Side-chain edits in a minibinder against L-rhamnose mutarotase

The target is L-rhamnose mutarotase from Paenibacillus, an enzyme that interconverts the anomers of L-rhamnose. Its modelled site combines a helical surface, a strand phenylalanine and a polar, charged loop.

Target sequence: MARASFVLRISPSNYESYVDRHKNVDPELLAAFGEAGLKSYSIYYYEGLLFAYMEADNLDDVFASLSNHPASHRWGDFMSDILHKWEDGNDSKRIEEVFQFTS

Starting binder, 79 residues: NNMTISEILDEAMAAMQSLLRAFERRLRRRGKKTREDEDTIWEFYQAIFNLGRLAYRSKDPDKYREEALRIIRRRRRRV

Initially, helix 2 of the binder supplies most contacts. Its W42 rests against target F6 and F63, Y45 and F49 lie along the target's helices, N50 hydrogen-bonds to target N90, and R53, Y56 and R57 gather around target D77.

None of these binders has been made or assayed; all structures and binding effects are predictions. Each step edits the best design so far, called the reference. Residues belong to the binder unless marked as the target's.

Step 1 sets F49P against the reference, and predicted binding favors the reference by a wide margin. F49 lies against target S67, S72 and H73, whereas the variant cannot be placed reliably. Proline removes the aromatic ring and probably also disrupts helix 2.

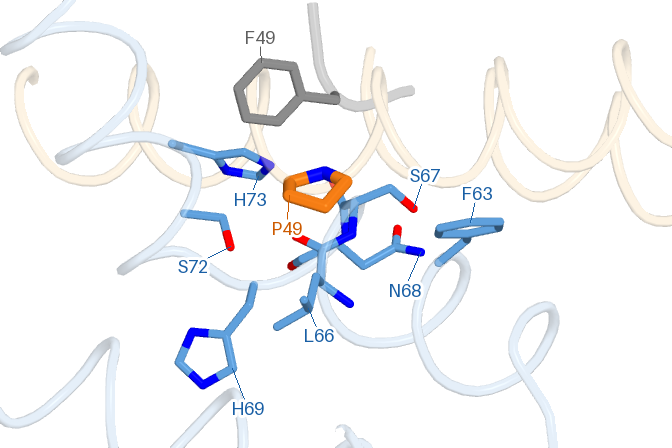
F49P is overlaid on the earlier pose near target S67, S72 and H73, with the old side chain gray, the new one orange and target residues blue. The close-ups each come from a single predicted structure, whose polar contacts are dashed; the text follows the consensus of the predictions, so the two can differ.

In step 2, Q17M gives a predicted binder about equivalent to the reference and is not retained. Q17, on helix 1, grazes target N68. M17 meets target P27 and E28 in a different pose, with no evident advantage.

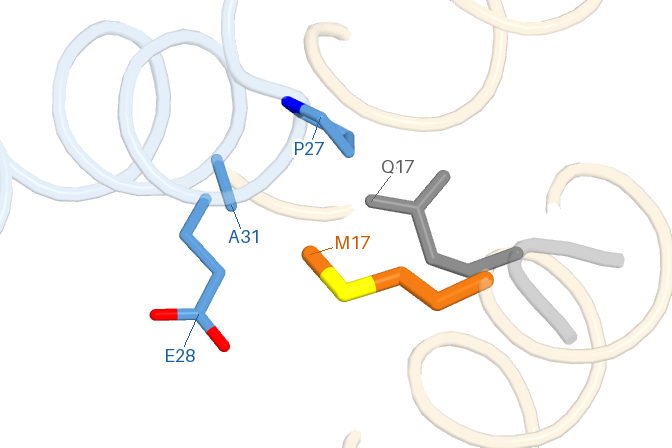
Q17M is shown near target P27 and E28, with the old binder overlaid on the new pose.

Step 3 evaluates A55G, which is predicted to bind far more weakly than the reference. A55 has no stable target contact, yet the variant lacks a dependable pose. Glycine's flexibility may destabilize helix 2, which positions the contacting side chains.

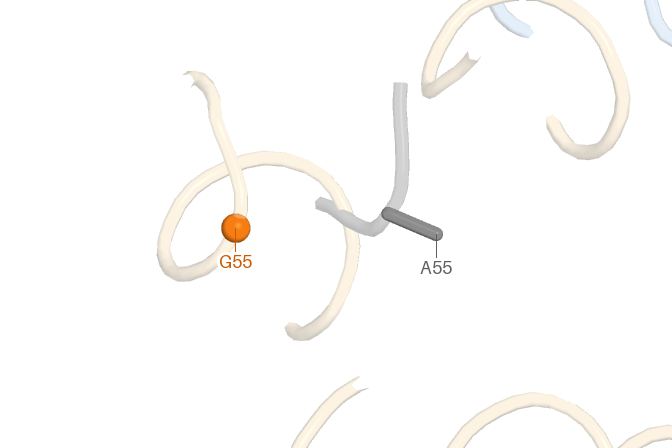
A55G is overlaid on the earlier pose, with no target residue close enough to draw.

Introduced in step 4, Y64F improves the computed affinity and becomes the reference. Neither ring, on helix 3, steadily touches the target. Elsewhere, binder R74 gains a hydrogen bond to the backbone of target D88, while Y45 loses target S67, R57 loses target S80, and D39 nears the like-charged target E96. These mixed changes do not clearly explain the gain.

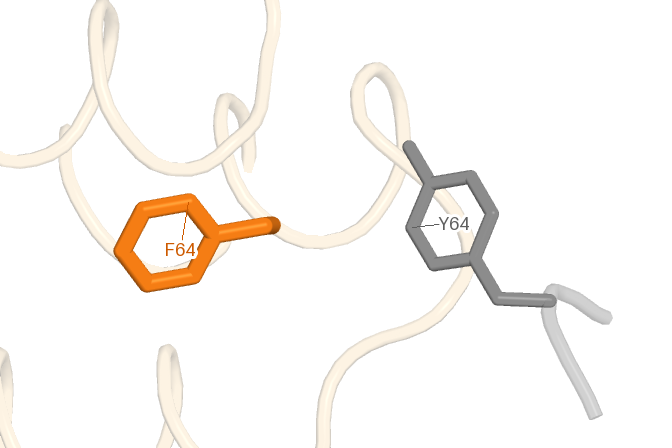
Y64F is shown with the old binder overlaid on the new pose and no target residue within drawing range.

Step 5 combines I48N and R74N, which seem to hurt predicted binding and are discarded. N48 keeps the isoleucine's contact with target S67 and adds a hydrogen bond to target N68, but N74 gives up the arginine's bonds to the backbone of target E87 and D88. Losing this hold on the loop may matter, as may asparagine's low helix propensity; the edits cannot be separated.

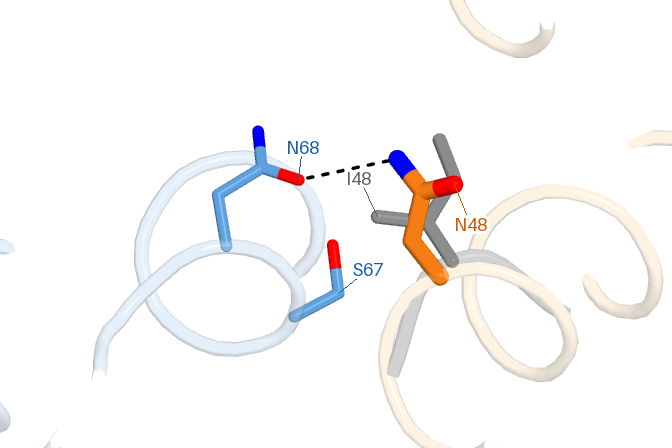
I48N is shown beside target S67 and N68.

The R57I variant of step 6 is dropped, with far weaker modelled binding. Both side chains touch target D77, but isoleucine cannot complement its negative charge. E24 also approaches the like-charged target D60, and binder R74 loses its bond to target D88. A new salt bridge from K63 to target D77 apparently fails to compensate.

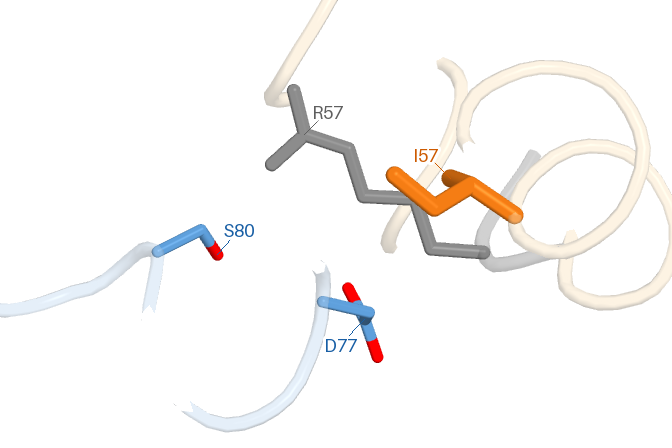
R57I is shown beside target D77 and S80.

Step 7 compares E24K with the reference, and the predicted advantage goes to the variant, which is kept. E24 has no steady contact, whereas K24 forms a salt bridge from helix 1 to target D60. Y45 also gains a hydrogen bond to that aspartate and regains target S67. Charge complementarity plausibly secures this part of the interface.

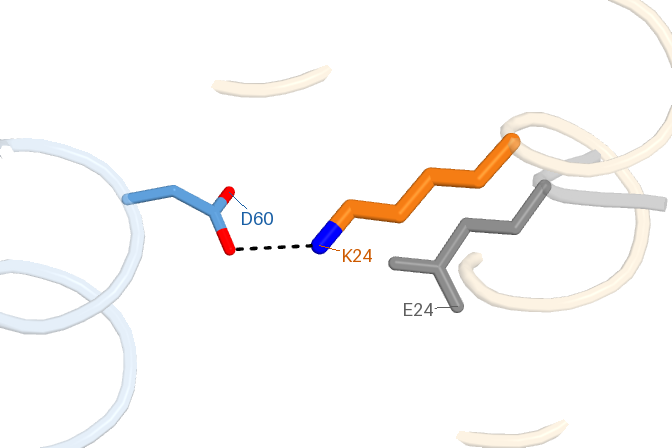
E24K is shown beside target D60.

In step 8, W42F and R70E together make a better predicted binder, and both carry forward. F42 preserves the tryptophan's contacts with target F6, F63 and R94 and adds target S92. Q46 gains a bond to that serine's backbone, and E43 pairs with target K93. Position 70 has no stable contact either way. The smaller ring may fit the loop better, but neither edit can be credited alone.

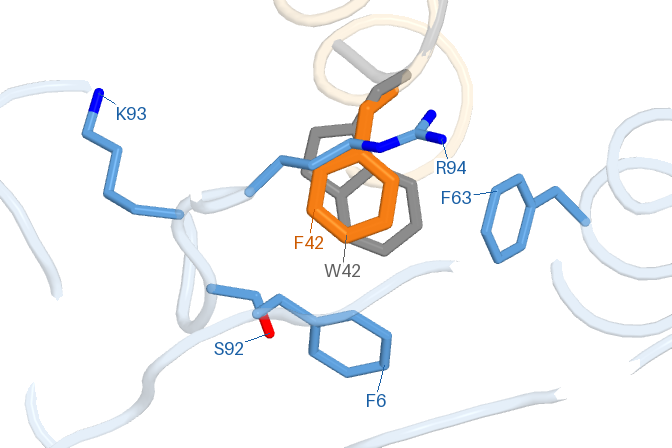
W42F is shown among target F6, F63, S92, K93 and R94.

Step 9 evaluates D39E, which is expected to bind about as strongly as the reference and is not adopted. The longer acid trades a glancing contact with target R94 for one with target K93, leaving the charge unchanged.

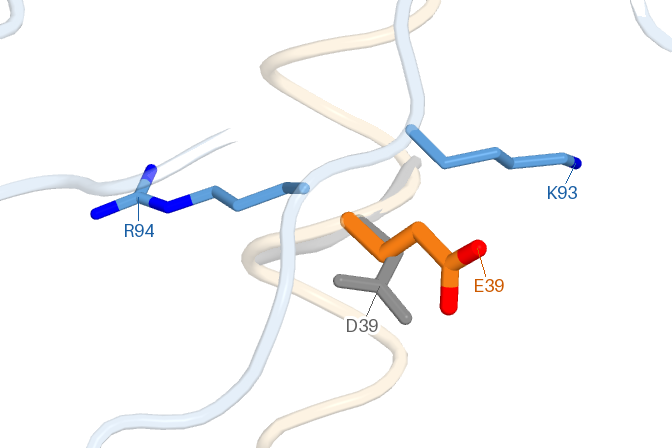
D39E is shown near target K93 and R94.

Introduced in step 10, Q17S roughly conserves the computed affinity, and the reference stands. Serine loses the glutamine's marginal contact with target N68. Together with the methionine result, this suggests that position 17 contributes little.

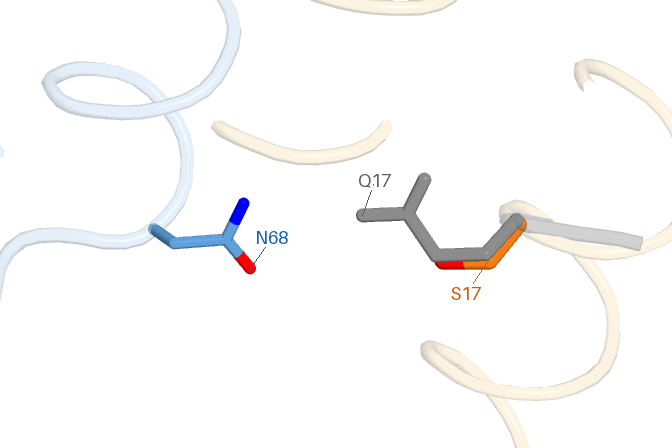
Q17S is shown near target N68.

The R35N edit of step 11 seems to help predicted binding and is adopted. R35 forms a salt bridge with target E96. N35 instead hydrogen-bonds to target E96 and R94, including a backbone bond with the latter. Target R94 also gains packing from E38 and a salt bridge from D39. The shorter side chain may let this end of helix 2 settle against the loop.

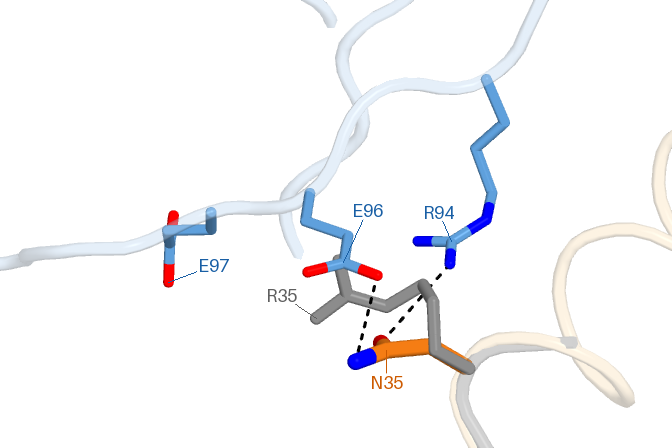
R35N is shown beside target R94, E96 and E97.

The G52K variant of step 12 is rejected, with far poorer predicted binding. G52 only brushes target H73, while K52 presses against it and hydrogen-bonds to target N68. However, Y45 loses target S67 and F49 loses target G76. The long side chain may wedge the helices apart, costing more than its new contacts provide.

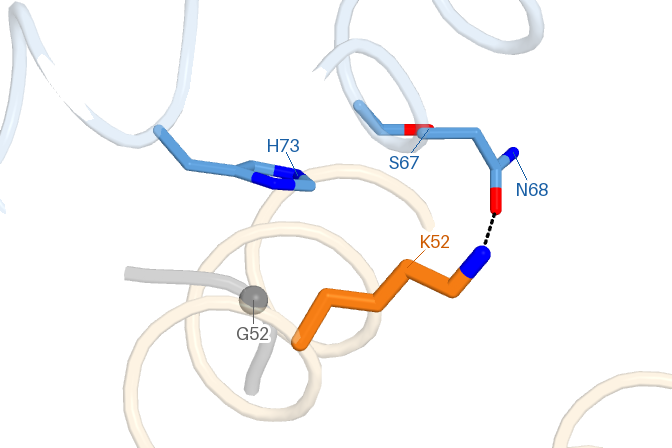
G52K is shown beside target S67, N68 and H73.

Step 13 weighs F42I against the reference, which holds the advantage in computed binding. Isoleucine still reaches target F6 and F63 but loses the ring's contacts with target S92, K93 and R94. Hydrophobicity alone seems insufficient, since the broader aromatic face spans both the phenylalanines and the loop.

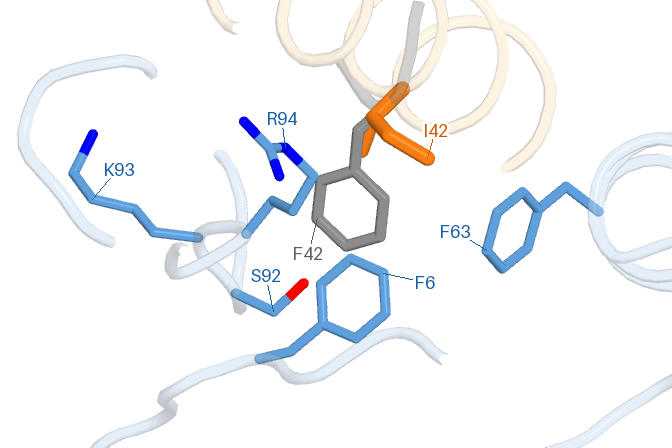
F42I is shown among target F6, F63, S92, K93 and R94.

In step 14, E38P with F42D makes a much poorer predicted binder, and neither is kept. In the reference, E38 leans on target R94 and F42 covers target F6 and F63; the variant has no reliable placement. Proline may distort helix 2, and aspartate is costly to bury against aromatic rings, but their separate effects are unresolved.

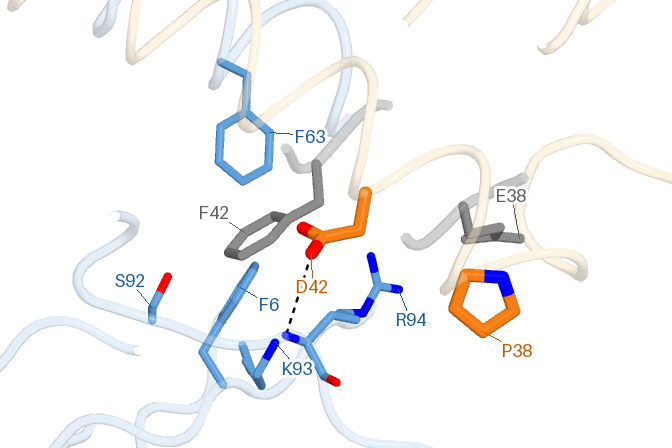
F42D and E38P are shown with target F6, F63 and R94.

Step 15 evaluates Q46D, which is predicted to bind far more weakly and is set aside. Q46 contacts target N90 and S92, bonding to the serine's backbone. D46 bonds instead to target N90 and the backbone of target D91, while Y45 loses target S67. Shorter reach and a negative charge beside an aspartate-bearing loop could both contribute.

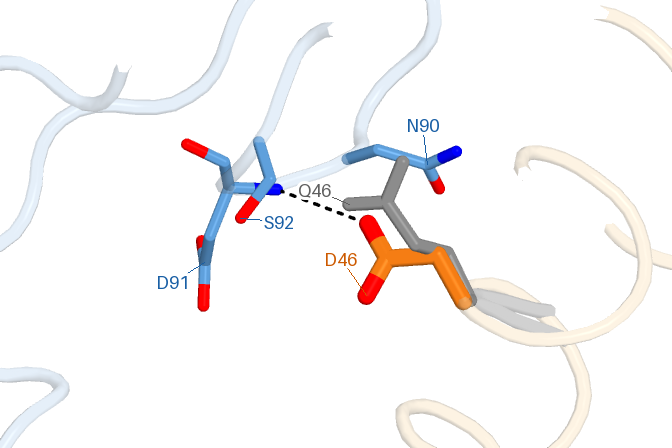
Q46D is shown beside target N90, D91 and S92.

Introduced in step 16, F42R severely compromises the modelled affinity and is discarded. With the ring against target F6 and F63 gone, no convincing pose remains. This single edit supports the inference that the patch tolerates charge poorly.

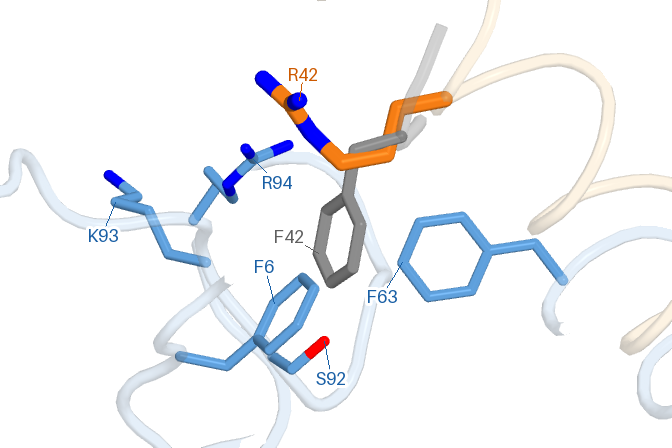
F42R is shown among target F6, F63, S92, K93 and R94.

The E43S edit of step 17 seems to do little to predicted binding, so the reference stays. E43 pairs with target K93 but sits near the like-charged target D88. Serine gives up both interactions and hydrogen-bonds to target N90, changes that may cancel out.

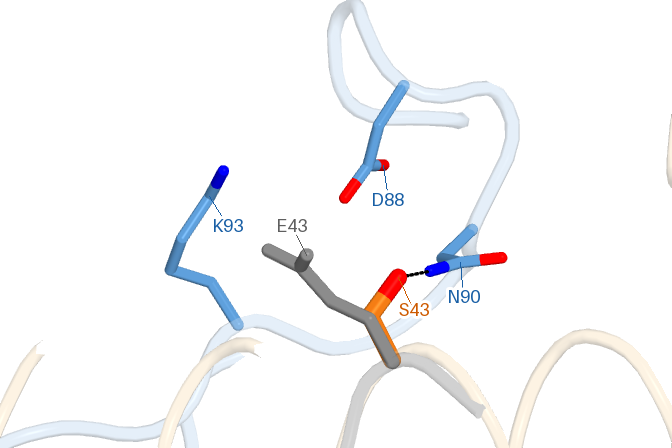
E43S is shown beside target D88, N90 and K93.

The step 18 variant, K24R with Y56R, is dropped for weaker predicted binding. R24 maintains the salt bridge to target D60. Y56 lies against target R74 and D77, whereas R56 touches target H73 and R74 and forms a salt bridge with target D77. Meanwhile, F49 loses target G76, R57 loses its packing against target D77, and binder R74 loses its bond to target D88. These losses may outweigh the new ion pair, though neither edit is isolated.

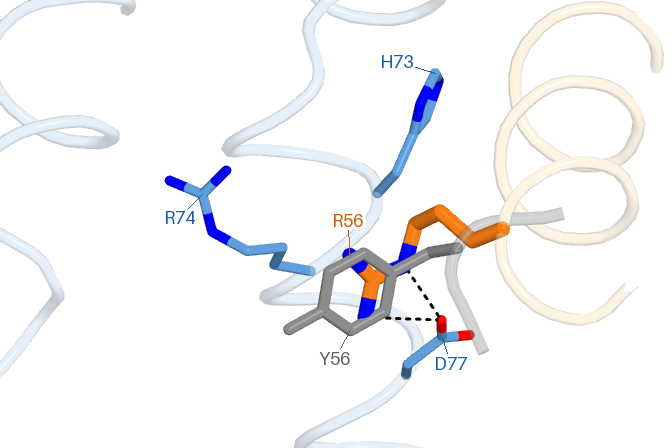
Y56R is shown beside target H73, R74 and D77.

The best design is that of step 11, carrying E24K, R35N, W42F, Y64F and R70E. It is predicted to bind far better than the start, with a confidently modelled interface.

Final sequence: NNMTISEILDEAMAAMQSLLRAFKRRLRRRGKKTNEDEDTIFEFYQAIFNLGRLAYRSKDPDKFREEALEIIRRRRRRV

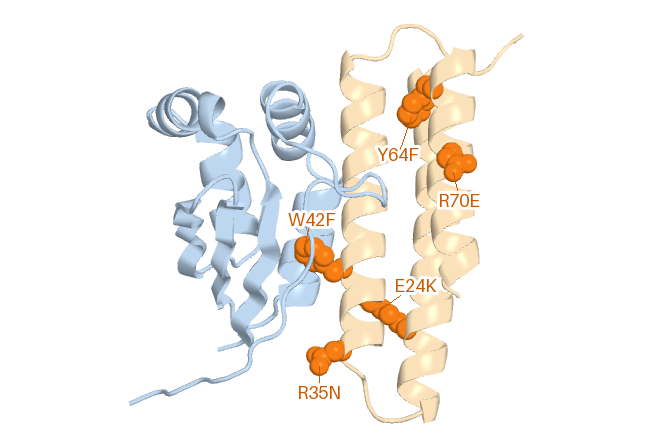
The final complex shows the target in pale blue and the binder in pale orange, with side chains that differ from the start as orange spheres.

The predictions favor an intact helix 2 with an aromatic residue at position 42 against target F6 and F63, and with Y45, I48 and F49 along the surface around target S67. Polar groups hold the loop: N35 bonds to target R94 and E96, D39 to target R94, Q46 to target S92, N50 to target N90, and binder R74 to target D88. Positive side chains at 24 and 57 complement target D60 and D77, with Y56 beside the latter.

Positions 17, 39 and 43 tolerate the substitutions tried. The predictions argue against proline at 49, glycine at 55, lysine in place of the small G52, aspartate at 46, isoleucine at 57, and an aliphatic or charged residue at 42. Extra polar contacts appear worthwhile only when the surrounding packing survives.